Designing an antibody Fv against bacterial Sel1

This site on Sel1 poses a mixed chemical problem. Acidic and basic side chains lie among prolines, small hydrophobic residues and exposed backbone, so a binder must cover nonpolar surface while accommodating groups that would otherwise bond with water.

Target sequence: MRVRNQSLLKEEHTMRTRKPIGTTARTGEICPDSGVWQPIGYSTTAPIAEGNRMPPYDGKAVTWKLIQYA

Starting Fv: VH: QVQLKESGPGLVAPSQSLSITCTVSGFSLTSYNVNWVRQPPGKGLEWLGMIFTRGRTTYNSALKSRLSISKDNSKSQVFLKMNSLHTDDTARYYCARMLDQAFDYWGQGTTLTVSS VL: DIQMTQSPASLSASVGETVTITCRASGNIIGLLAWYQQKQGKSPQLLVYYASSLADGVPSRFSGSGSGTQYSLKINSLQPEDFGSYYCQHPYSFSTTFGGGTKLEIK

Here is the predicted structure of the unmutated complex.
């Protein structure tokens, strides 16, 4: 009954090293994964691409939460 | 020094396919997304698509059925292919690096003319 | 899908004047907007990212502002080299587009 060895394979496959839904990143930090992000405390969302610095929310530094993979 | 340079065929007949290569230097394709943009003569900029650092792609929905973007990270090259060309595809084609959800460096562009 | 509406389509102004170009989004883009300048015959160049952050090497007479669905690029004290076309863009969404552009002509 073991599972597993599949999660131990490869690192070349895209999407295998996705950050968990709920991952946070603060304005100015590098976006760790492409997806739909939501600033904590607000109902709005935005798609933010991996590798970019996380944006401000209306000119203010905020904490963003990953809510959906791209 | 960051540079991008497009290279393409210049002139192509209608119904044929376009292949353009963007060769980059001064940065790694594993660290930056790259976008393709075109500009018909005398007109505005039209975004075509993007390849993410990890190789996934997204495309302009109006053109998606005809576009393919790929890359070779070890050769520092990004490729644009477009099928079923028609004269409205005549434009200058650019590749551009993305940082902070903006295109901070652009190639000089390469002109494609689609004509019989 | 987010559509970007840019105005005016063209604008004439004298050296030394201040001009404002606007861009409206069809939905809230929360400051995820860039501005580009394109001089005749040249590639576009980034001016502003994240609505108000000035790109490296861009003169301080350029400034971006706005929130929600409405954004502006302001050019104070126009110089002869500011002549050209300007584009806004929301650079990552399911239907990313540029604004239609603004041609700035110097009188």

Every structure and outcome here comes from a computational prediction, and real binding may differ. Binder residues carry H: for the heavy chain or L: for the light chain, and unprefixed residues belong to Sel1. Numbering is sequential along each chain. Each design is made from and compared with the baseline, the best design so far.

1. Problem: H:Thr53 in CDR-H2 hydrogen-bonds to Glu50. What does H:T53L do? Solution: The design ranks about the same, and the baseline stays. Leucine rests against Glu50 in a shifted pose, so packing may make up for the lost bond.

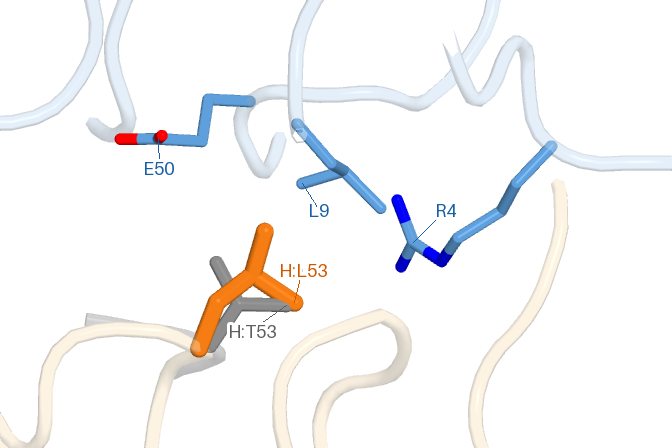
H:T53L is shown with Arg4, Leu9 and Glu50, with the old side chain gray, the new one orange and target residues blue. The close-ups each come from a single predicted structure, whose polar contacts are dashed; a bond that most other predictions lack is treated as absent in the text.

2. Problem: Can histidine take over the same threonine's bond to Glu50, in H:T53H? Solution: This is expected to be a weaker binder and is dropped. No reliable pose emerges. Since leucine is tolerated, the rigid ring may matter more than the loss of the hydroxyl.

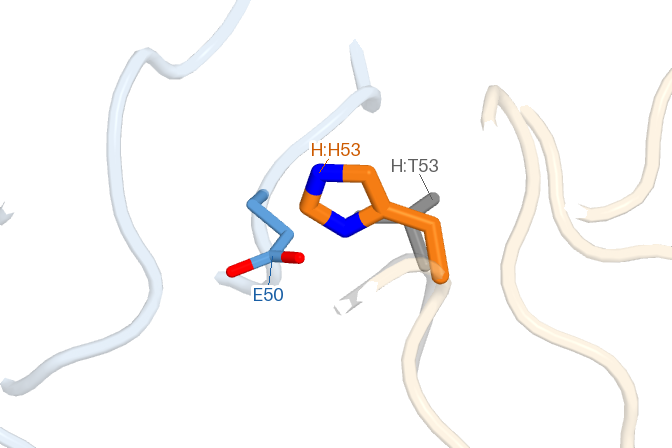
H:T53H is shown with Glu50.

3. Problem: H:Arg54 in CDR-H2 forms a salt bridge with Asp33 and meets Glu50 through packing and a backbone hydrogen bond. How does H:R54Q fare? Solution: Its rank is essentially unchanged, so arginine stays. Glutamine preserves both Glu50 contacts and touches Met15, suggesting that a long, neutral polar side chain can manage without the salt bridge.

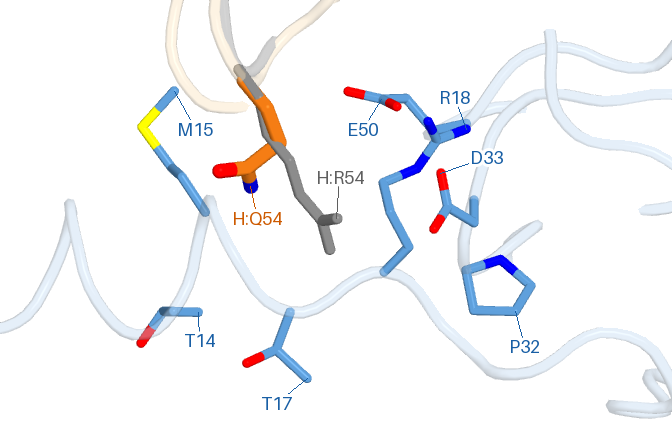
H:R54Q is shown with Met15, Asp33 and Glu50.

4. Problem: H:Arg54 engages Asp33 and Glu50, while framework residue L:Tyr49 only grazes Arg53. What follows from H:R54V/L:Y49D? Solution: The pair ranks lower and is discarded. Its placement on Sel1 is uncertain. Short, branched valine may lack the reach of arginine or glutamine, but the new framework charge could equally be responsible.

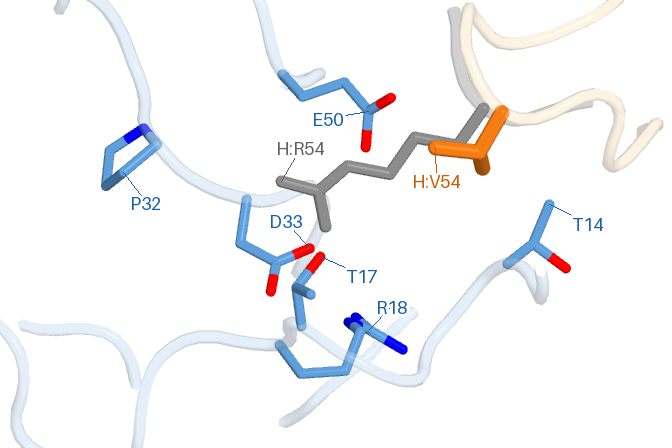
H:R54V is shown with Pro32, Asp33 and Glu50.

5. Problem: H:Thr53 bonds to Glu50, and L:Tyr50 in CDR-L2 bonds to the Arg53 backbone while covering Arg53, Pro55 and Pro56. What about H:T53R/L:Y50M? Solution: Predicted binding is similar, and neither mutation is kept. Arginine lies against Gly51, and methionine retains only Pro55. New contacts elsewhere, with Ala49 and Ala70, may offset the losses.

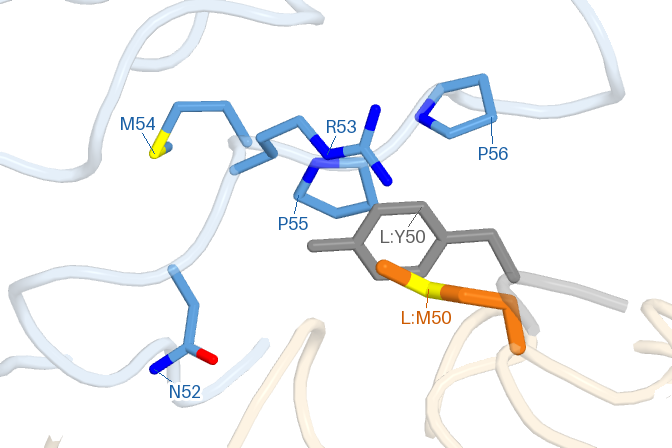
L:Y50M is shown with Arg53, Pro55 and Pro56.

6. Problem: L:Ile30 in CDR-L1 touches Ala46, Tyr57 and Trp64, and L:Tyr50 covers Arg53, Pro55 and Pro56. How does L:I30F/L:Y50L compare? Solution: It ranks about level with the baseline, which stands. Leucine keeps both prolines, while phenylalanine meets Tyr42, Tyr57 and Asp58, bonding backbone to backbone with the last. The Fv adopts a different pose, so these swaps may not be equivalent in the original one.

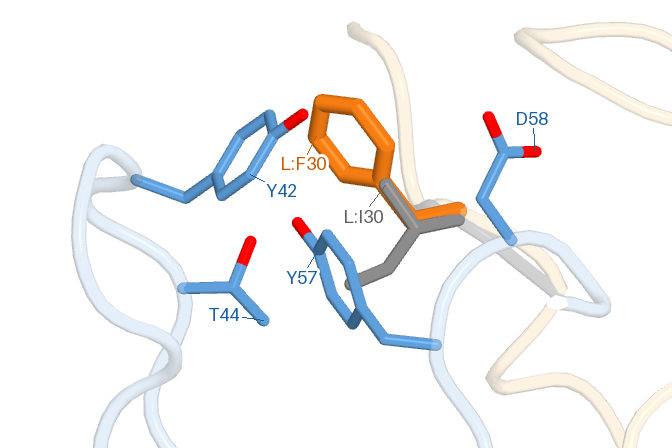
L:I30F is shown with Tyr42, Tyr57 and Asp58.

7. Problem: In CDR-H3, H:Met98 rests against Asn52. H:Asp100 bonds to Asn52 through its own backbone and holds Arg53 by a salt bridge, a hydrogen bond and packing. What does H:M98E/H:D100S bring? Solution: The design ranks higher and becomes the baseline. In a shifted pose, glutamate adds a hydrogen bond to Asn52, while serine keeps the backbone bond but releases Arg53. A polar partner for Asn52 may outweigh the salt bridge, though neither mutation is tested alone.

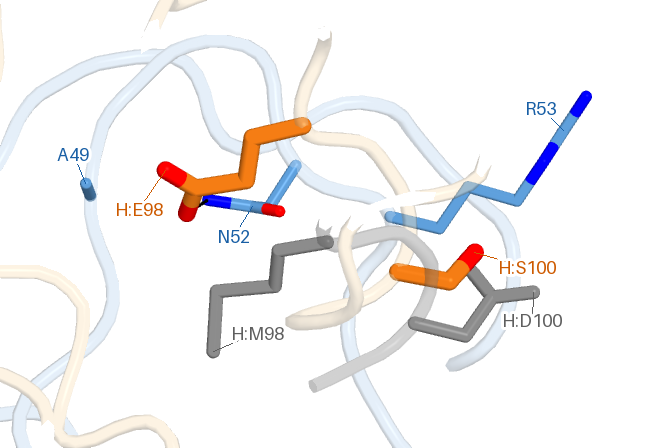
H:M98E/H:D100S is shown with Ala49, Asn52 and Arg53.

8. Problem: H:Gln101 in CDR-H3 now touches Asn52 and Pro55, its backbone bonding to Asn52. L:Ile30 contacts Thr44, Ala46, Tyr57 and Trp64. What happens with H:Q101F/L:I30N? Solution: A far weaker binder is expected, and the baseline holds. The complex has no dependable arrangement. A bulky ring near Asn52 or a polar amide on a hydrophobic patch could each be costly.

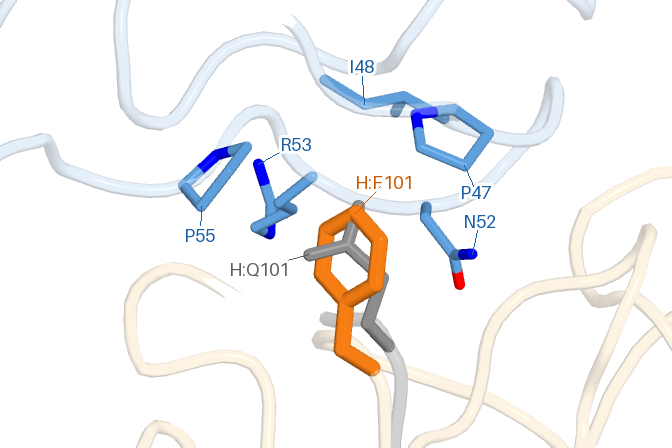
H:Q101F is shown with Ile48, Asn52 and Pro55.

9. Problem: L:Ile30 covers that same patch, and L:Phe94 in CDR-L3 touches Gly35, Pro47 and Ala70. Where does L:I30P/L:F94Y rank? Solution: It ranks lower and is set aside. Proline keeps only Ala46, and tyrosine only Ala70. Thinner light-chain packing is the likely cause, although the share of each mutation is unknown.

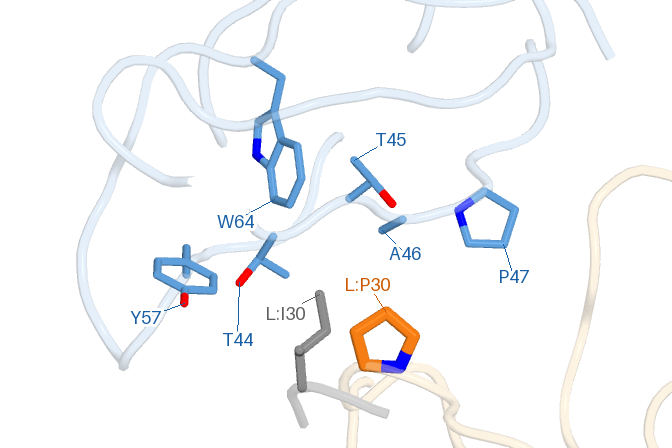
L:I30P is shown with Ala46, Tyr57 and Trp64.

10. Problem: H:Arg56 in CDR-H2 sits near Arg18, another positive charge. What is the effect of H:R56G? Solution: The ranking hardly moves, and arginine remains. The pose shifts, and glycine makes no consistent contact with Sel1. Any repulsion between the arginines is probably mild, or its relief is offset by a more flexible loop.

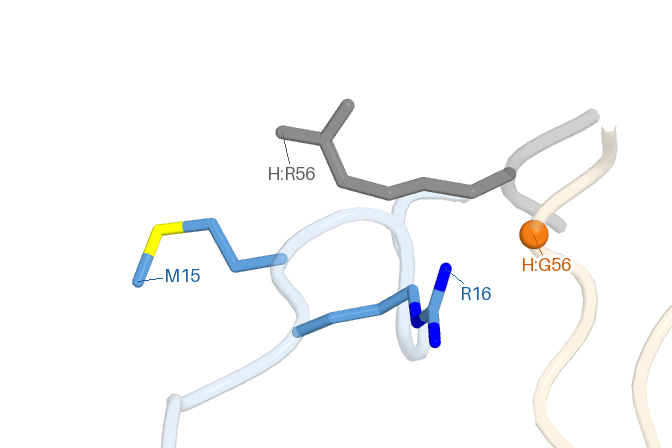
H:R56G is shown with Met15 and Arg16.

11. Problem: With H:Arg56 near Arg18, and L:Ser93 of CDR-L3 against Ile48 and Ala49, how does H:R56W/L:S93P fare? Solution: It is expected to be a weaker binder and is not kept. The Fv sits differently, with tryptophan on Gly35, Val36, Pro47, Gln68 and Ala70, and proline on Ala46 and Pro55. This broad new packing may come at the price of a less favorable overall fit.

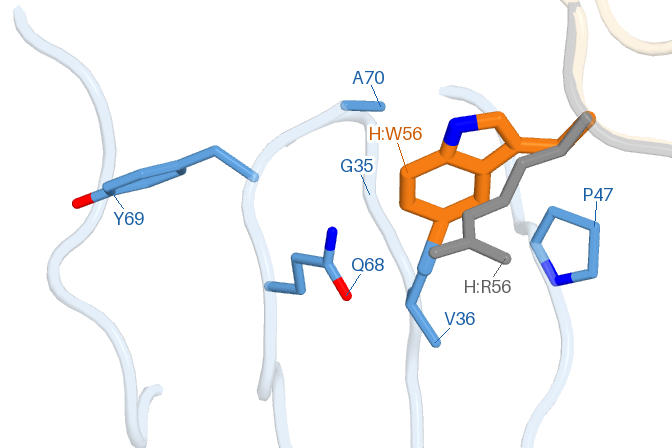
H:R56W is shown with Val36, Pro47, Gln68 and Ala70.

12. Problem: H:Asn33 in CDR-H1 bonds to the Glu50 backbone, and H:Gln101 lies against Asn52 and Pro55. What comes of H:N33G/H:Q101F? Solution: The design ranks far lower, leaving the baseline in place. No trustworthy pose is found. Glycine cannot supply the side-chain bond, but the phenylalanine shared with design 8 is also a suspect.

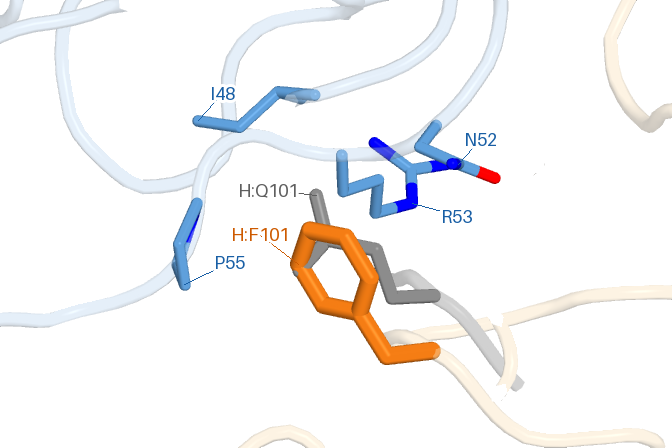
H:Q101F is shown with Asn52, Arg53 and Pro55.

13. Problem: H:Ser31 in CDR-H1 brushes Gly51. H:Arg54 now bonds to the backbones of Thr17 and Pro32 as well as holding Glu50. What does H:S31H/H:R54S do? Solution: The prediction is a much weaker binder, so both mutations are dropped. The pose is unresolved. As in design 4, a short residue replaces H:Arg54, hinting that length matters, but a second mutation again clouds the cause.

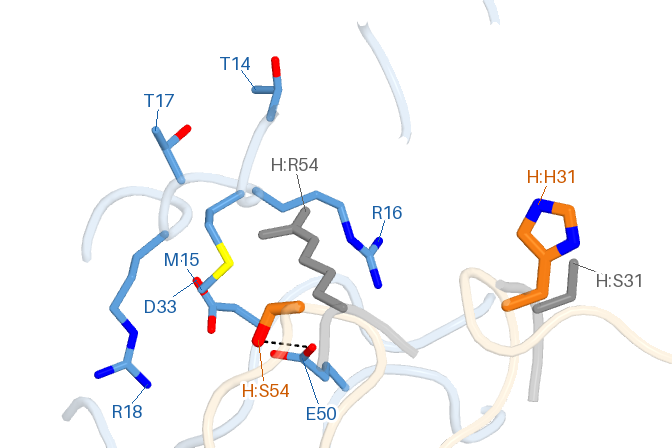
H:S31H/H:R54S is shown with Thr17, Asp33 and Glu50.

14. Problem: L:Tyr50 bonds to the Arg53 backbone and lies over Pro55 and Pro56. How does L:Y50W compare? Solution: It ranks far higher and is the new baseline. The pose shifts, and tryptophan gives up the hydrogen bond while covering Arg53 and both prolines. Aromatic faces pair well with proline rings and arginine side chains, so the broader indole probably fits this surface better.

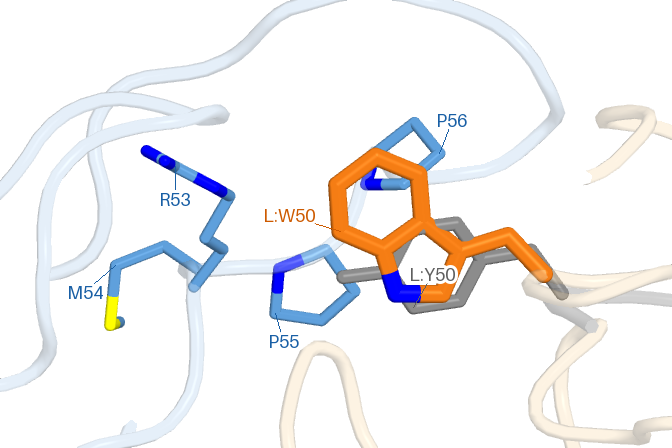
L:Y50W is shown with Arg53, Pro55 and Pro56.

15. Problem: H:Thr53 bonds to Glu50 through both side chain and backbone, and L:Trp50 spans Arg53, Pro55 and Pro56. What follows from H:T53L/L:W50Y? Solution: This is expected to be a far weaker binder, and the baseline stays. Leucine touches Glu50 and Gly51, tyrosine trades Arg53 packing for its old hydrogen bond, and H:Arg54 loses bonds to Asp33 and Glu50. Designs 1 and 14 point to losing tryptophan as the main cost.

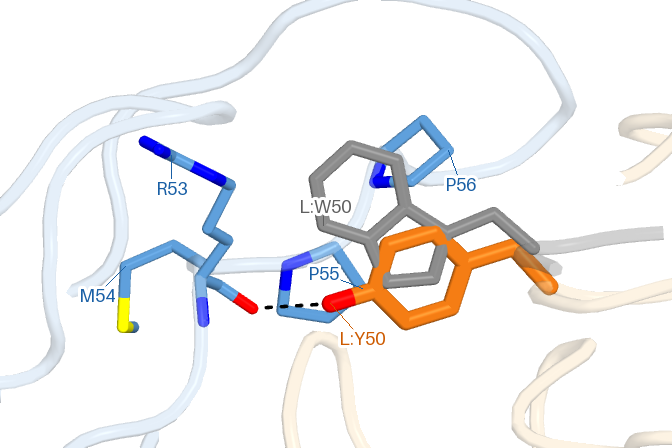
L:W50Y is shown with Arg53, Pro55 and Pro56.

16. Problem: H:Phe52 in CDR-H2 contacts Ser34, Ala49 and Glu50, while H:Leu99 in CDR-H3 only skims Gly51, Asn52 and Arg53. What about H:F52V/H:L99R? Solution: A stronger binder is expected, and both mutations enter the baseline. Valine keeps only Glu50. Arginine bonds to the Gly51 backbone and lies against Sel1's Ile30 and Arg53, despite the latter's like charge. H:Arg54 gains a salt bridge to Glu50, while H:Glu98 loses its bond to Asn52 and H:Thr53 its backbone bond to Glu50. The gains plausibly outweigh the losses, but neither mutation can be credited alone.

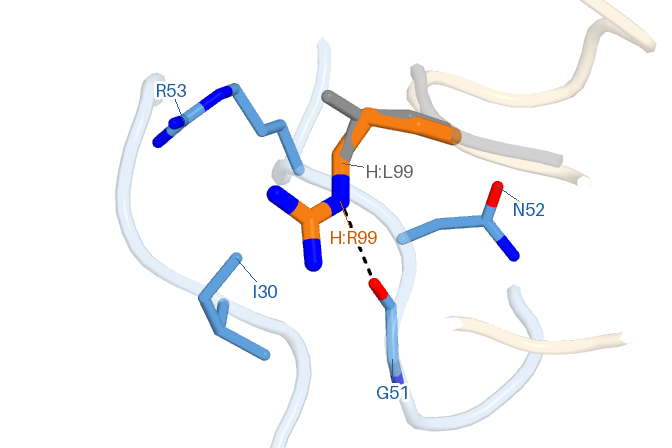
H:L99R is shown with Sel1's Ile30, Gly51, Asn52 and Arg53.

17. Problem: H:Gln101 touches Asn52, bonds to it through its own backbone, and now also bonds to the Arg53 backbone. What does H:Q101F do by itself? Solution: It ranks far lower, so glutamine stays. Phenylalanine keeps the Asn52 contacts and adds Ile48 but loses the bond to Arg53. A bulky nonpolar ring seems ill suited to this stretch of backbone, which may also explain designs 8 and 12.

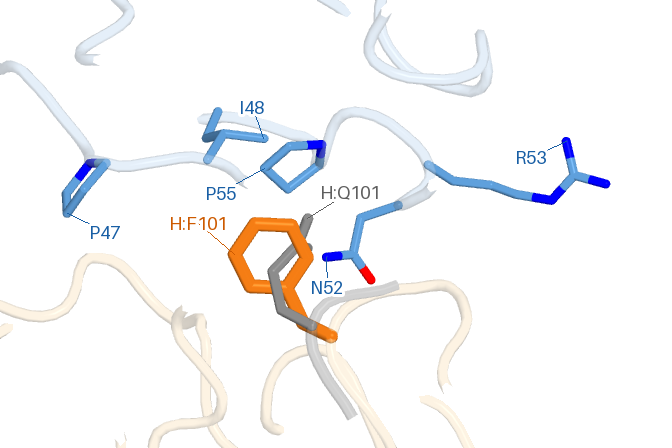
H:Q101F is shown with Ile48, Asn52 and Arg53.

The best overall is design 16, which carries H:F52V/H:M98E/H:L99R/H:D100S/L:Y50W. It ranks far higher than the starting Fv, and its interface is predicted with confidence.

Final Fv: VH: QVQLKESGPGLVAPSQSLSITCTVSGFSLTSYNVNWVRQPPGKGLEWLGMIVTRGRTTYNSALKSRLSISKDNSKSQVFLKMNSLHTDDTARYYCARERSQAFDYWGQGTTLTVSS VL: DIQMTQSPASLSASVGETVTITCRASGNIIGLLAWYQQKQGKSPQLLVYWASSLADGVPSRFSGSGSGTQYSLKINSLQPEDFGSYYCQHPYSFSTTFGGGTKLEIK

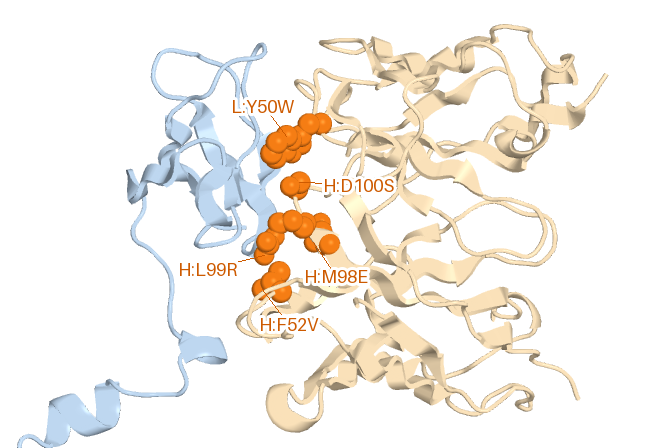
The final complex is shown with Sel1 pale blue, the Fv pale orange and the mutated side chains as orange spheres.

The predictions favor a binder that follows Sel1 from Glu50 to Pro56, offering polar groups to its backbone and an aromatic face to its prolines. The clearest preferences are broad, flat L:Trp50 over Arg53, Pro55 and Pro56, and the amide of H:Gln101 beside Asn52. H:Glu98 with H:Ser100, and H:Val52 with H:Arg99, are favored as pairs. Around Glu50, H:Asn33 and H:Thr53 supply hydrogen bonds, and a long polar residue such as H:Arg54 appears useful. Hydrophobic L:Ile30 covers Ala46 and Tyr57.

The predictions disfavor phenylalanine in place of H:Gln101, histidine in place of H:Thr53, and a return from L:Trp50 to tyrosine. Paired mutations caution, less firmly, against shortening H:Arg54 or replacing L:Ile30 with asparagine or proline. Charge matching alone is a poor guide here, since higher-ranking designs can give up a salt bridge or place like charges side by side.